Engineer: One arginine on a helix of the target touches several binder residues at once. The target is a CoA-binding domain-containing protein from Candidatus Komeilibacteria, possibly just one domain of it.

Target sequence: MNIAVVGASNNPDKYGNTIVRHLLADGHTVYPVNPKEKIILGSPCYRKVGDIESNVDVVDIVVPPKITLKVLRHIRSLGRLNVWIQPGAESRDVISYLERHSDDFGIITYNQCIMTSLDRVYPNAVTA

Starting minibinder: QEEEEEATIVIIRRRRRYYVIYTRNGVYAYLRDGSRVRAVPRPGRRYVIYDENNEPVFPVRLLF

Folding the sequences together gives this model.
Amino acid sequence: MNIAVVGASNNPDKYGNTIVRHLLADGHTVYPVNPKEKIILGSPCYRKVGDIESNVDVVDIVVPPKITLKVLRHIRSLGRLNVWIQPGAESRDVISYLERHSDDFGIITYNQCIMTSLDRVYPNAVTA
Amino acid sequence: QEEEEEATIVIIRRRRRYYVIYTRNGVYAYLRDGSRVRAVPRPGRRYVIYDENNEPVFPVRLLF
């Protein structure tokens, strides 16, 4: 799958580092997104999701909830992207926003980490 | 509580929250108000989740 990781990091103690390493080890294509970095774990890093020229199958969001809302507003303008909200990136405001605007997204997933549950939600590109 | 629950994933689609509960006995799905919706098995350890109007909404997969 082609996975954008918003909140990707070069710091090995950060969740965004662990997620990128895991997804790469599982054979996924990862587009790290972090406006403060040029390269993350050997991959070109993007300032925002909209800068990614390639198809993005899911956007994994691993930033604090206030930043999550900013990212979601940006993503809404890009089409109906699938989003995955990591533990710690969600809040009542984030979930309420997603519920109100769910028609502007594809599949919205939360309450489990993408590292343990990706294949539960995306079984071989099956769609509704 | 959990019938050997492995995970609960929340999926938001068409302005509804679906609580998708993965167990070794299969997949179960509930709306935010606690009402149960259908989770219908399909080949390849997949399930199709239906809304309260019995319309298909999204698939999920049971892992090993």

Analyst: That is target Arg120. Nearby, the binder's first strand pairs with the backbone of target Ile108 and Tyr110, while binder arginines reach target Glu99 and Asp103. All structures and binding outcomes here are computed predictions, and none comes from an assay. Residues belong to the binder unless I call them the target's.

Engineer: What does Ala7Leu/Val48Thr/Leu63Thr do?

Analyst: It is computed to be favorable and becomes the parent sequence. Leu7 keeps alanine's contact with target Gln112 and also reaches target Arg120. Loop residue Thr63 replaces packing with hydrogen bonds to that arginine, while position 48 makes no lasting contact. Either new interaction could explain the gain.

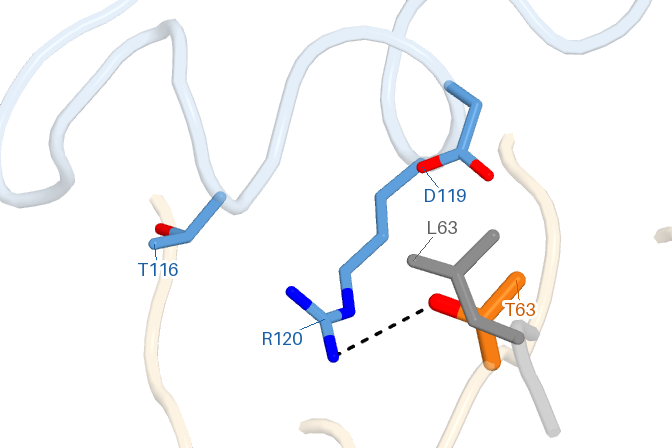
Leu63Thr beside target Asp119 and Arg120, with the old side chain gray, the new one orange and target residues blue. Throughout, dashed lines are the polar contacts of just the one model drawn; only those that persist from model to model count as bonds in the text.

Engineer: And Val10Phe/Ile12Phe/Val60Trp?

Analyst: That is computed to be strongly unfavorable, with no reliable binding pose, so the parent sequence stays. Val10 and Ile12 supply the strand pairing and lie against target Tyr110, where bulky rings may not fit.

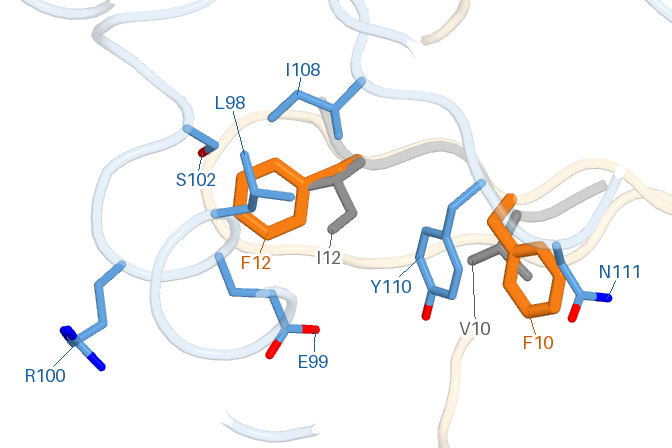
Ile12Phe and Val10Phe overlaid on the parent pose, near target Ile108 and Tyr110.

Engineer: How about Thr8Ser/Arg13Met/Arg46Thr/Arg61Trp?

Analyst: The mutant is computed to be unfavorable and is dropped. Trp61 keeps the backbone bond to target Arg120 but loses the salt bridge to target Asp119, and Thr46 lets go of target Pro123 and Asn124. The ring's added packing apparently cannot compensate.

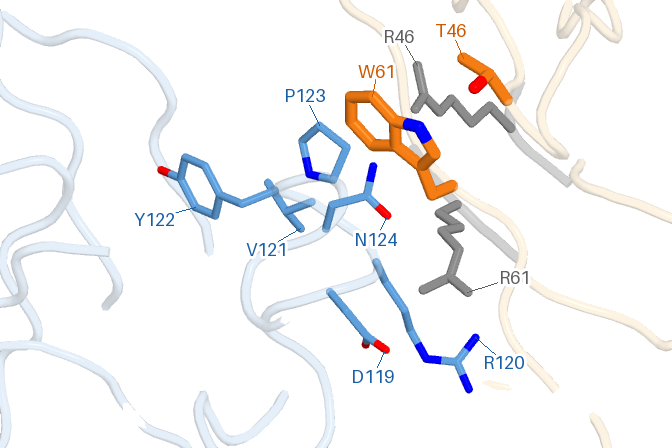
Arg61Trp and Arg46Thr beside target Asp119 through Asn124.

Engineer: What happens with Leu7Glu/Ile12Lys/Arg15Asn/Phe58Asn?

Analyst: The computed effect is strongly unfavorable, and the binder cannot be placed with confidence. Two packing side chains become charged, and Arg15's salt bridge to target Asp103 is no longer possible. Any of these might contribute.

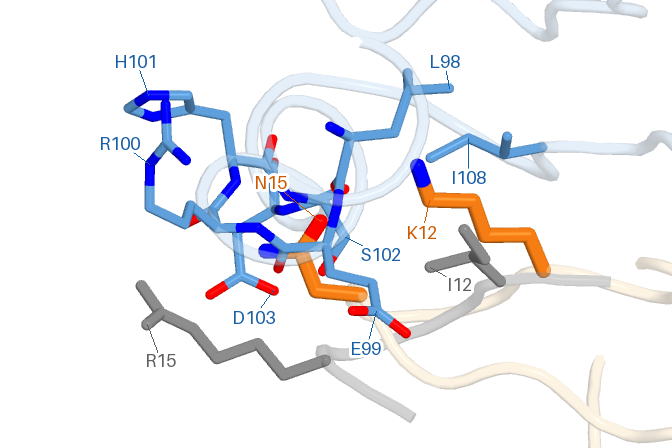
Ile12Lys and Arg15Asn overlaid on the parent pose, near target Glu99 and Asp103.

Engineer: And Val10Thr/Arg32Tyr/Arg46Asn/Arg61Leu?

Analyst: This too is computed to be strongly unfavorable. Thr10 preserves strand pairing but stops packing against target Asn111. The salt bridges from Arg32 to target Glu99 and from Arg61 to target Asp119 vanish, as does Arg46's hydrogen bond, so the cost may be cumulative.

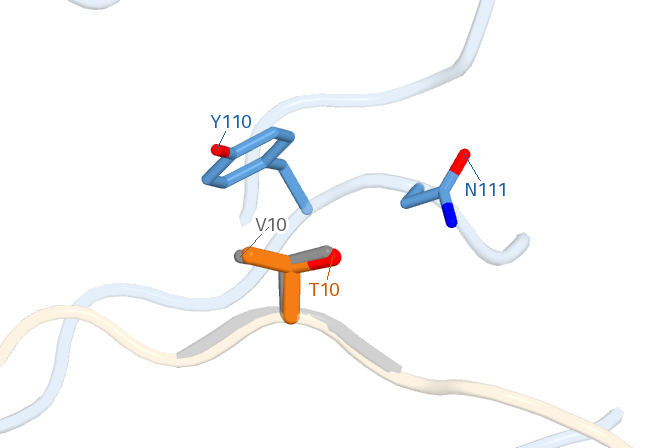
Val10Thr beside target Tyr110 and Asn111.

Engineer: What about Ile9Glu/Ile12Leu/Arg15Met/Arg17Asn?

Analyst: It is computed to be highly unfavorable, leaving no dependable pose. Glu9 puts charge where isoleucine meets target Val121, and the arginines facing target Asp103 and Glu99 become neutral. Both packing and charge pairing probably suffer.

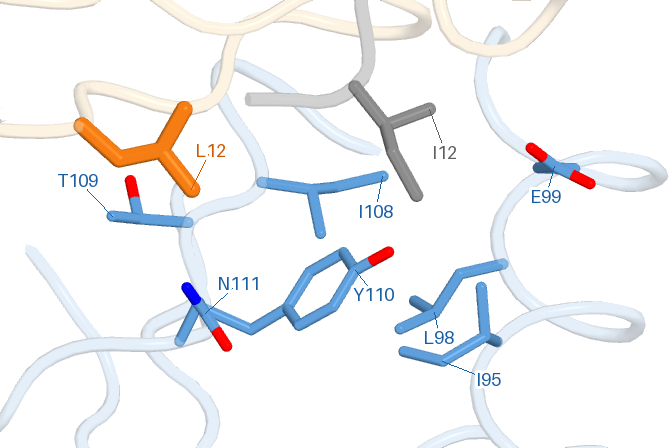
Ile12Leu overlaid on the parent pose, near target Glu99, Ile108 and Tyr110.

Engineer: How does Arg13Met/Arg17Asn/Arg61Leu/Phe64Ala fare?

Analyst: The prediction is strongly unfavorable, again without a trustworthy pose. Arg13 and Phe64 only graze the target in the parent sequence, so removing the salt bridges of Arg17 and Arg61 seems the likelier cause.

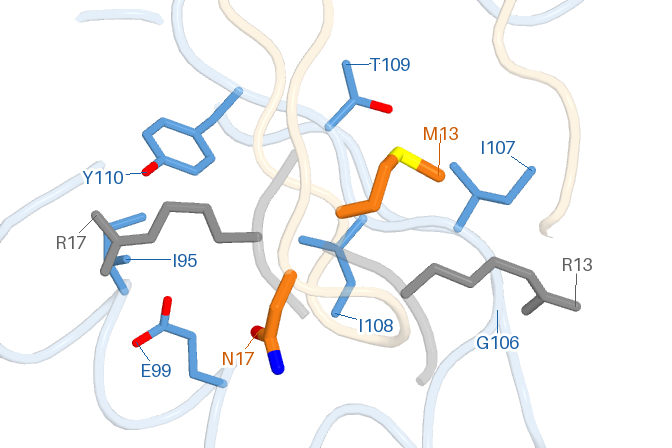
Arg17Asn and Arg13Met overlaid on the parent pose, near target Glu99 and Ile107.

Engineer: And Arg13Met/Arg32Met/Phe64Leu?

Analyst: These mutations are computed to be unfavorable together. Met13 gains packing against target Ile107, but neutral Met32 cannot form the salt bridge to target Glu99. Arg61, though unchanged, also loses its bonds to target Asp119 and Arg120.

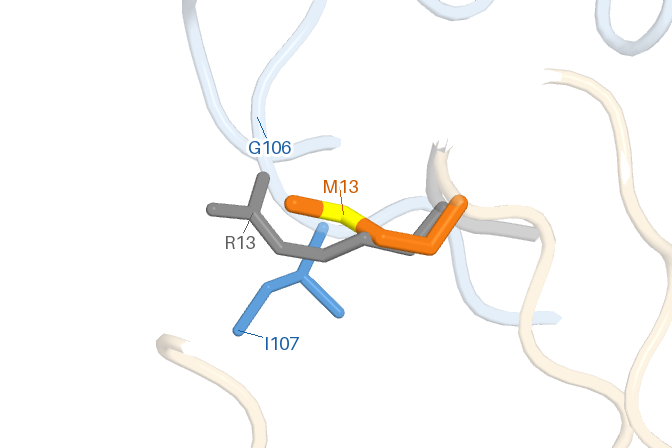
Arg13Met beside target Gly106 and Ile107.

Engineer: What comes of Leu7Met/Arg17Lys/Tyr22His/Arg61Ser?

Analyst: It is computed to be strongly unfavorable. Lys17 still pairs with target Glu99, but His22 loses tyrosine's hydrogen bond to the backbone of target Arg120, and Ser61 gives up its salt bridge. Thr63's backbone bond also goes, suggesting a looser hold on that helix.

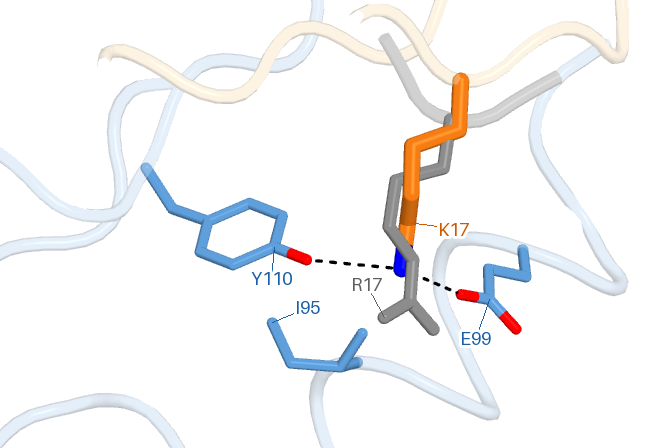
Arg17Lys beside target Ile95, Glu99 and Tyr110.

Engineer: And Thr8Ser/Ile11His/Arg17Tyr/Tyr22Lys?

Analyst: The computed result is highly unfavorable, and no convincing pose emerges. Polar histidine may suit target Val121 less than isoleucine does, Tyr17 lacks the charge for target Glu99, and Lys22 could repel target Arg120.

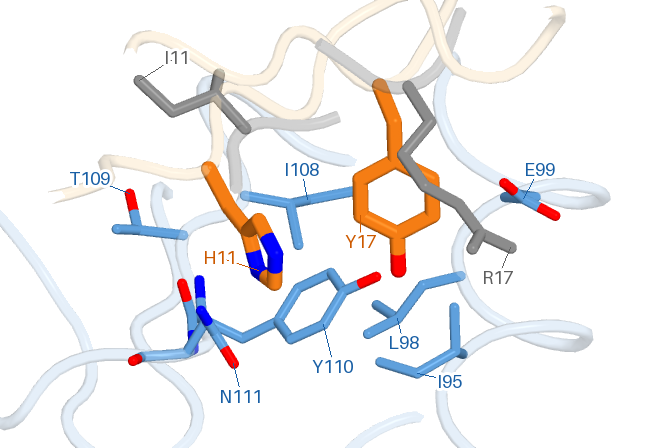
Ile11His and Arg17Tyr overlaid on the parent pose, near target Glu99 and Tyr110.

Engineer: How about Glu2Asp/Arg15Gly/Pro59Thr/Arg61Leu?

Analyst: This mutant is computed to be favorable and becomes the parent sequence. Leu61 trades the salt bridge for packing against target Asp119 and Arg120, keeping its backbone bond. Gly15 loses its bridge too, but retains the backbone bond to target Ser102. Asp2 and Thr59 make little or no contact. The contacts do not clearly explain the gain, especially as Arg61Leu also appears in strongly unfavorable mutants.

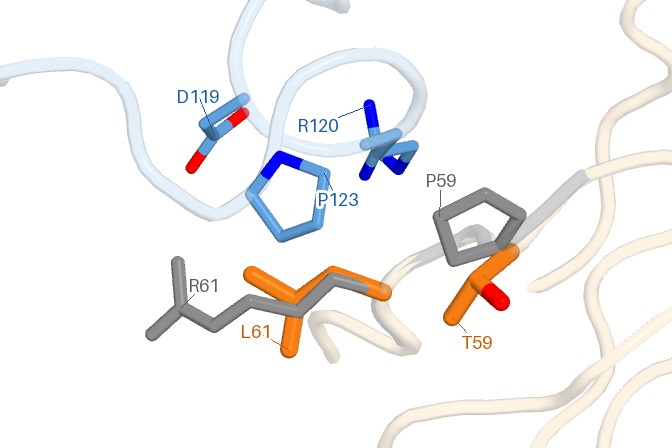
Arg61Leu and Pro59Thr beside target Asp119, Arg120 and Pro123.

Engineer: What does Arg14Ile/Arg17Asn/Tyr22Val/Arg32Lys do?

Analyst: Against the new parent sequence, it is computed to be strongly unfavorable, with no reliable placement. Both arginines serving target Glu99 change, and valine lacks the hydroxyl that Tyr22 offers target Arg120, so two anchors may weaken together.

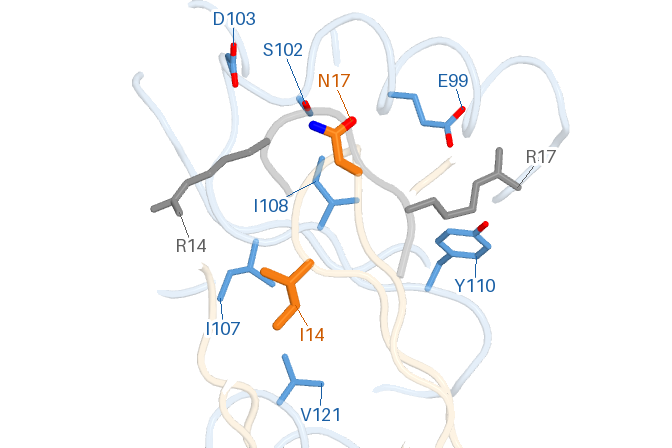
Arg14Ile and Arg17Asn overlaid on the parent pose, near target Glu99, Ser102 and Asp103.

Engineer: And Ile9Leu/Ile11Leu/Arg46Glu/Leu61Tyr?

Analyst: That is computed to be unfavorable. Leu9 shifts from target Arg120 and Val121 toward target Trp84 and Thr109, while Glu46 loses the hydrogen bond to target Asn124. Arg32's salt bridge also disappears. New packing by Leu11 and Tyr61 apparently falls short of offsetting this.

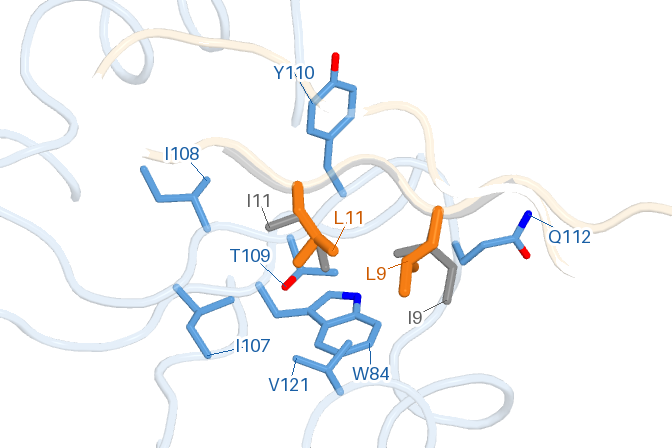
Ile9Leu and Ile11Leu beside target Trp84, Thr109 and Val121.

Engineer: What about Ile11Trp/Tyr22His/Leu61Met?

Analyst: It is computed to be highly unfavorable, and its pose is uncertain. Tryptophan may crowd the spot where Ile11 meets target Val121, and His22 may again miss tyrosine's hydrogen bond. Met61 cannot be judged separately.

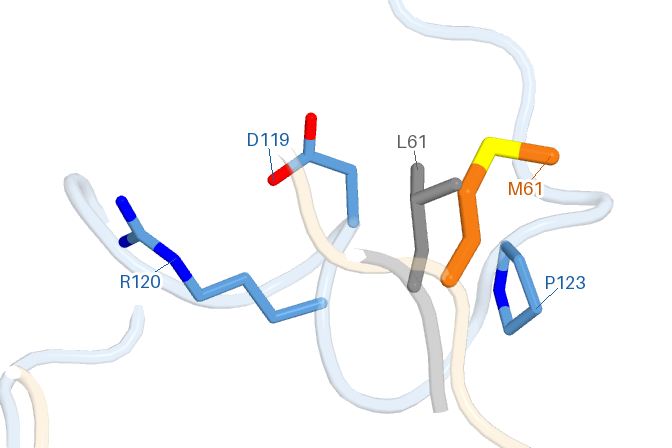
Leu61Met overlaid on the parent pose, near target Asp119, Arg120 and Pro123.

Engineer: How does Arg14Met/Arg17Ser/Leu61Phe fare?

Analyst: The computed change is unfavorable. Phe61 spreads across target Arg120 through Pro123, and Met14 gains a backbone bond to target Ser102. Ser17, however, offers target Glu99 only a hydrogen bond, and the lost salt bridge may outweigh those additions.

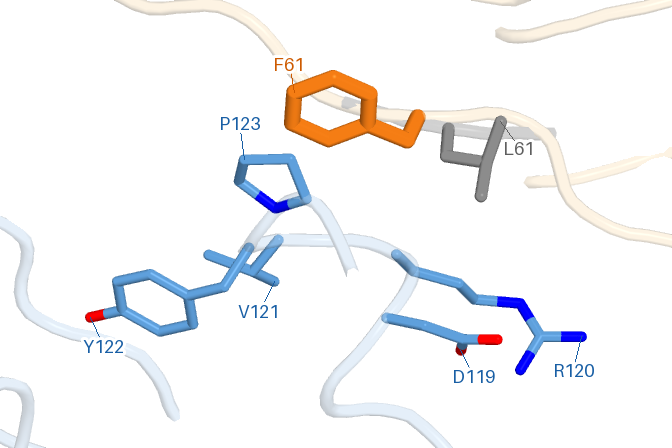
Leu61Phe beside target Asp119 through Pro123.

Engineer: And Leu7Gln/Arg17His/Phe58Leu?

Analyst: This one is computed to be strongly unfavorable. Gln7 exchanges leucine's packing for a hydrogen bond to target Arg120. His17 hydrogen-bonds to target Glu99 and Tyr110 but forms no salt bridge. Either exchange could be responsible.

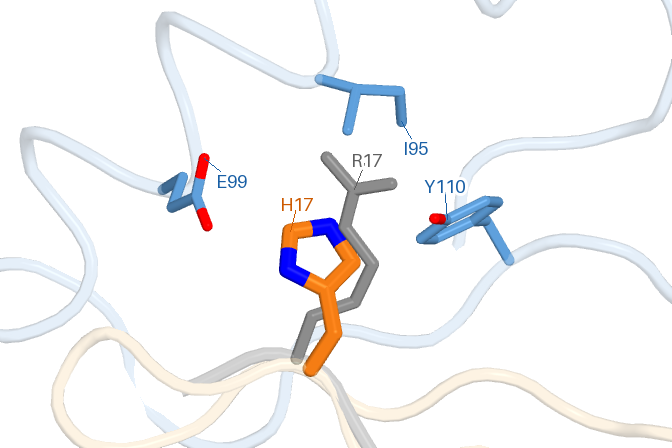
Arg17His beside target Ile95, Glu99 and Tyr110.

Engineer: Which design comes out best?

Analyst: The one combining Ala7Leu/Val48Thr/Leu63Thr with Glu2Asp/Arg15Gly/Pro59Thr/Arg61Leu. It is computed to be favorable relative to the start, with a confidently predicted interface.

Final sequence: QDEEEELTIVIIRRGRRYYVIYTRNGVYAYLRDGSRVRAVPRPGRRYTIYDENNEPVFTVLLTF

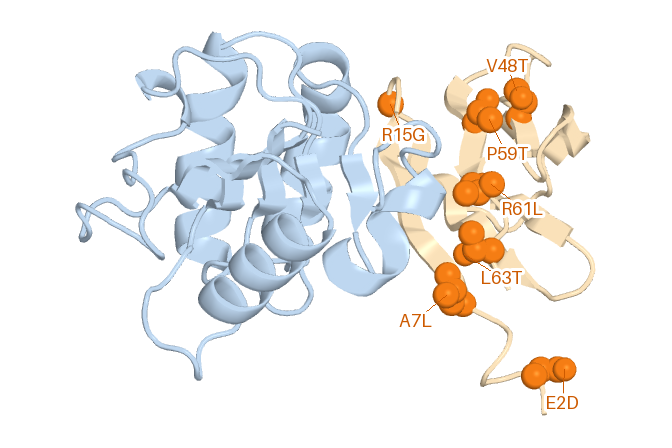
The final complex, with the target pale blue, the binder pale orange and side chains that differ from the start as orange spheres.

Engineer: So what does this target want from a binder?

Analyst: The predictions favor a strand paired with target Ile108 and Tyr110, carrying branched hydrophobic side chains at Ile9, Val10, Ile11 and Ile12. They favor positive Arg17 and Arg32 facing target Glu99, and Arg46 hydrogen-bonding to target Asn124. Around target Arg120, they favor aliphatic packing from Leu7 and Leu61, plus hydrogen bonds from Tyr22 and the backbone at positions 61 and 63. Salt bridges to target Asp103 and Asp119 appear dispensable.

The predictions argue against rings or charges in the middle of the first strand, aromatics at position 61, and replacing Arg17, Tyr22 or Arg32. Since every mutant combines several mutations, each of these preferences remains an inference.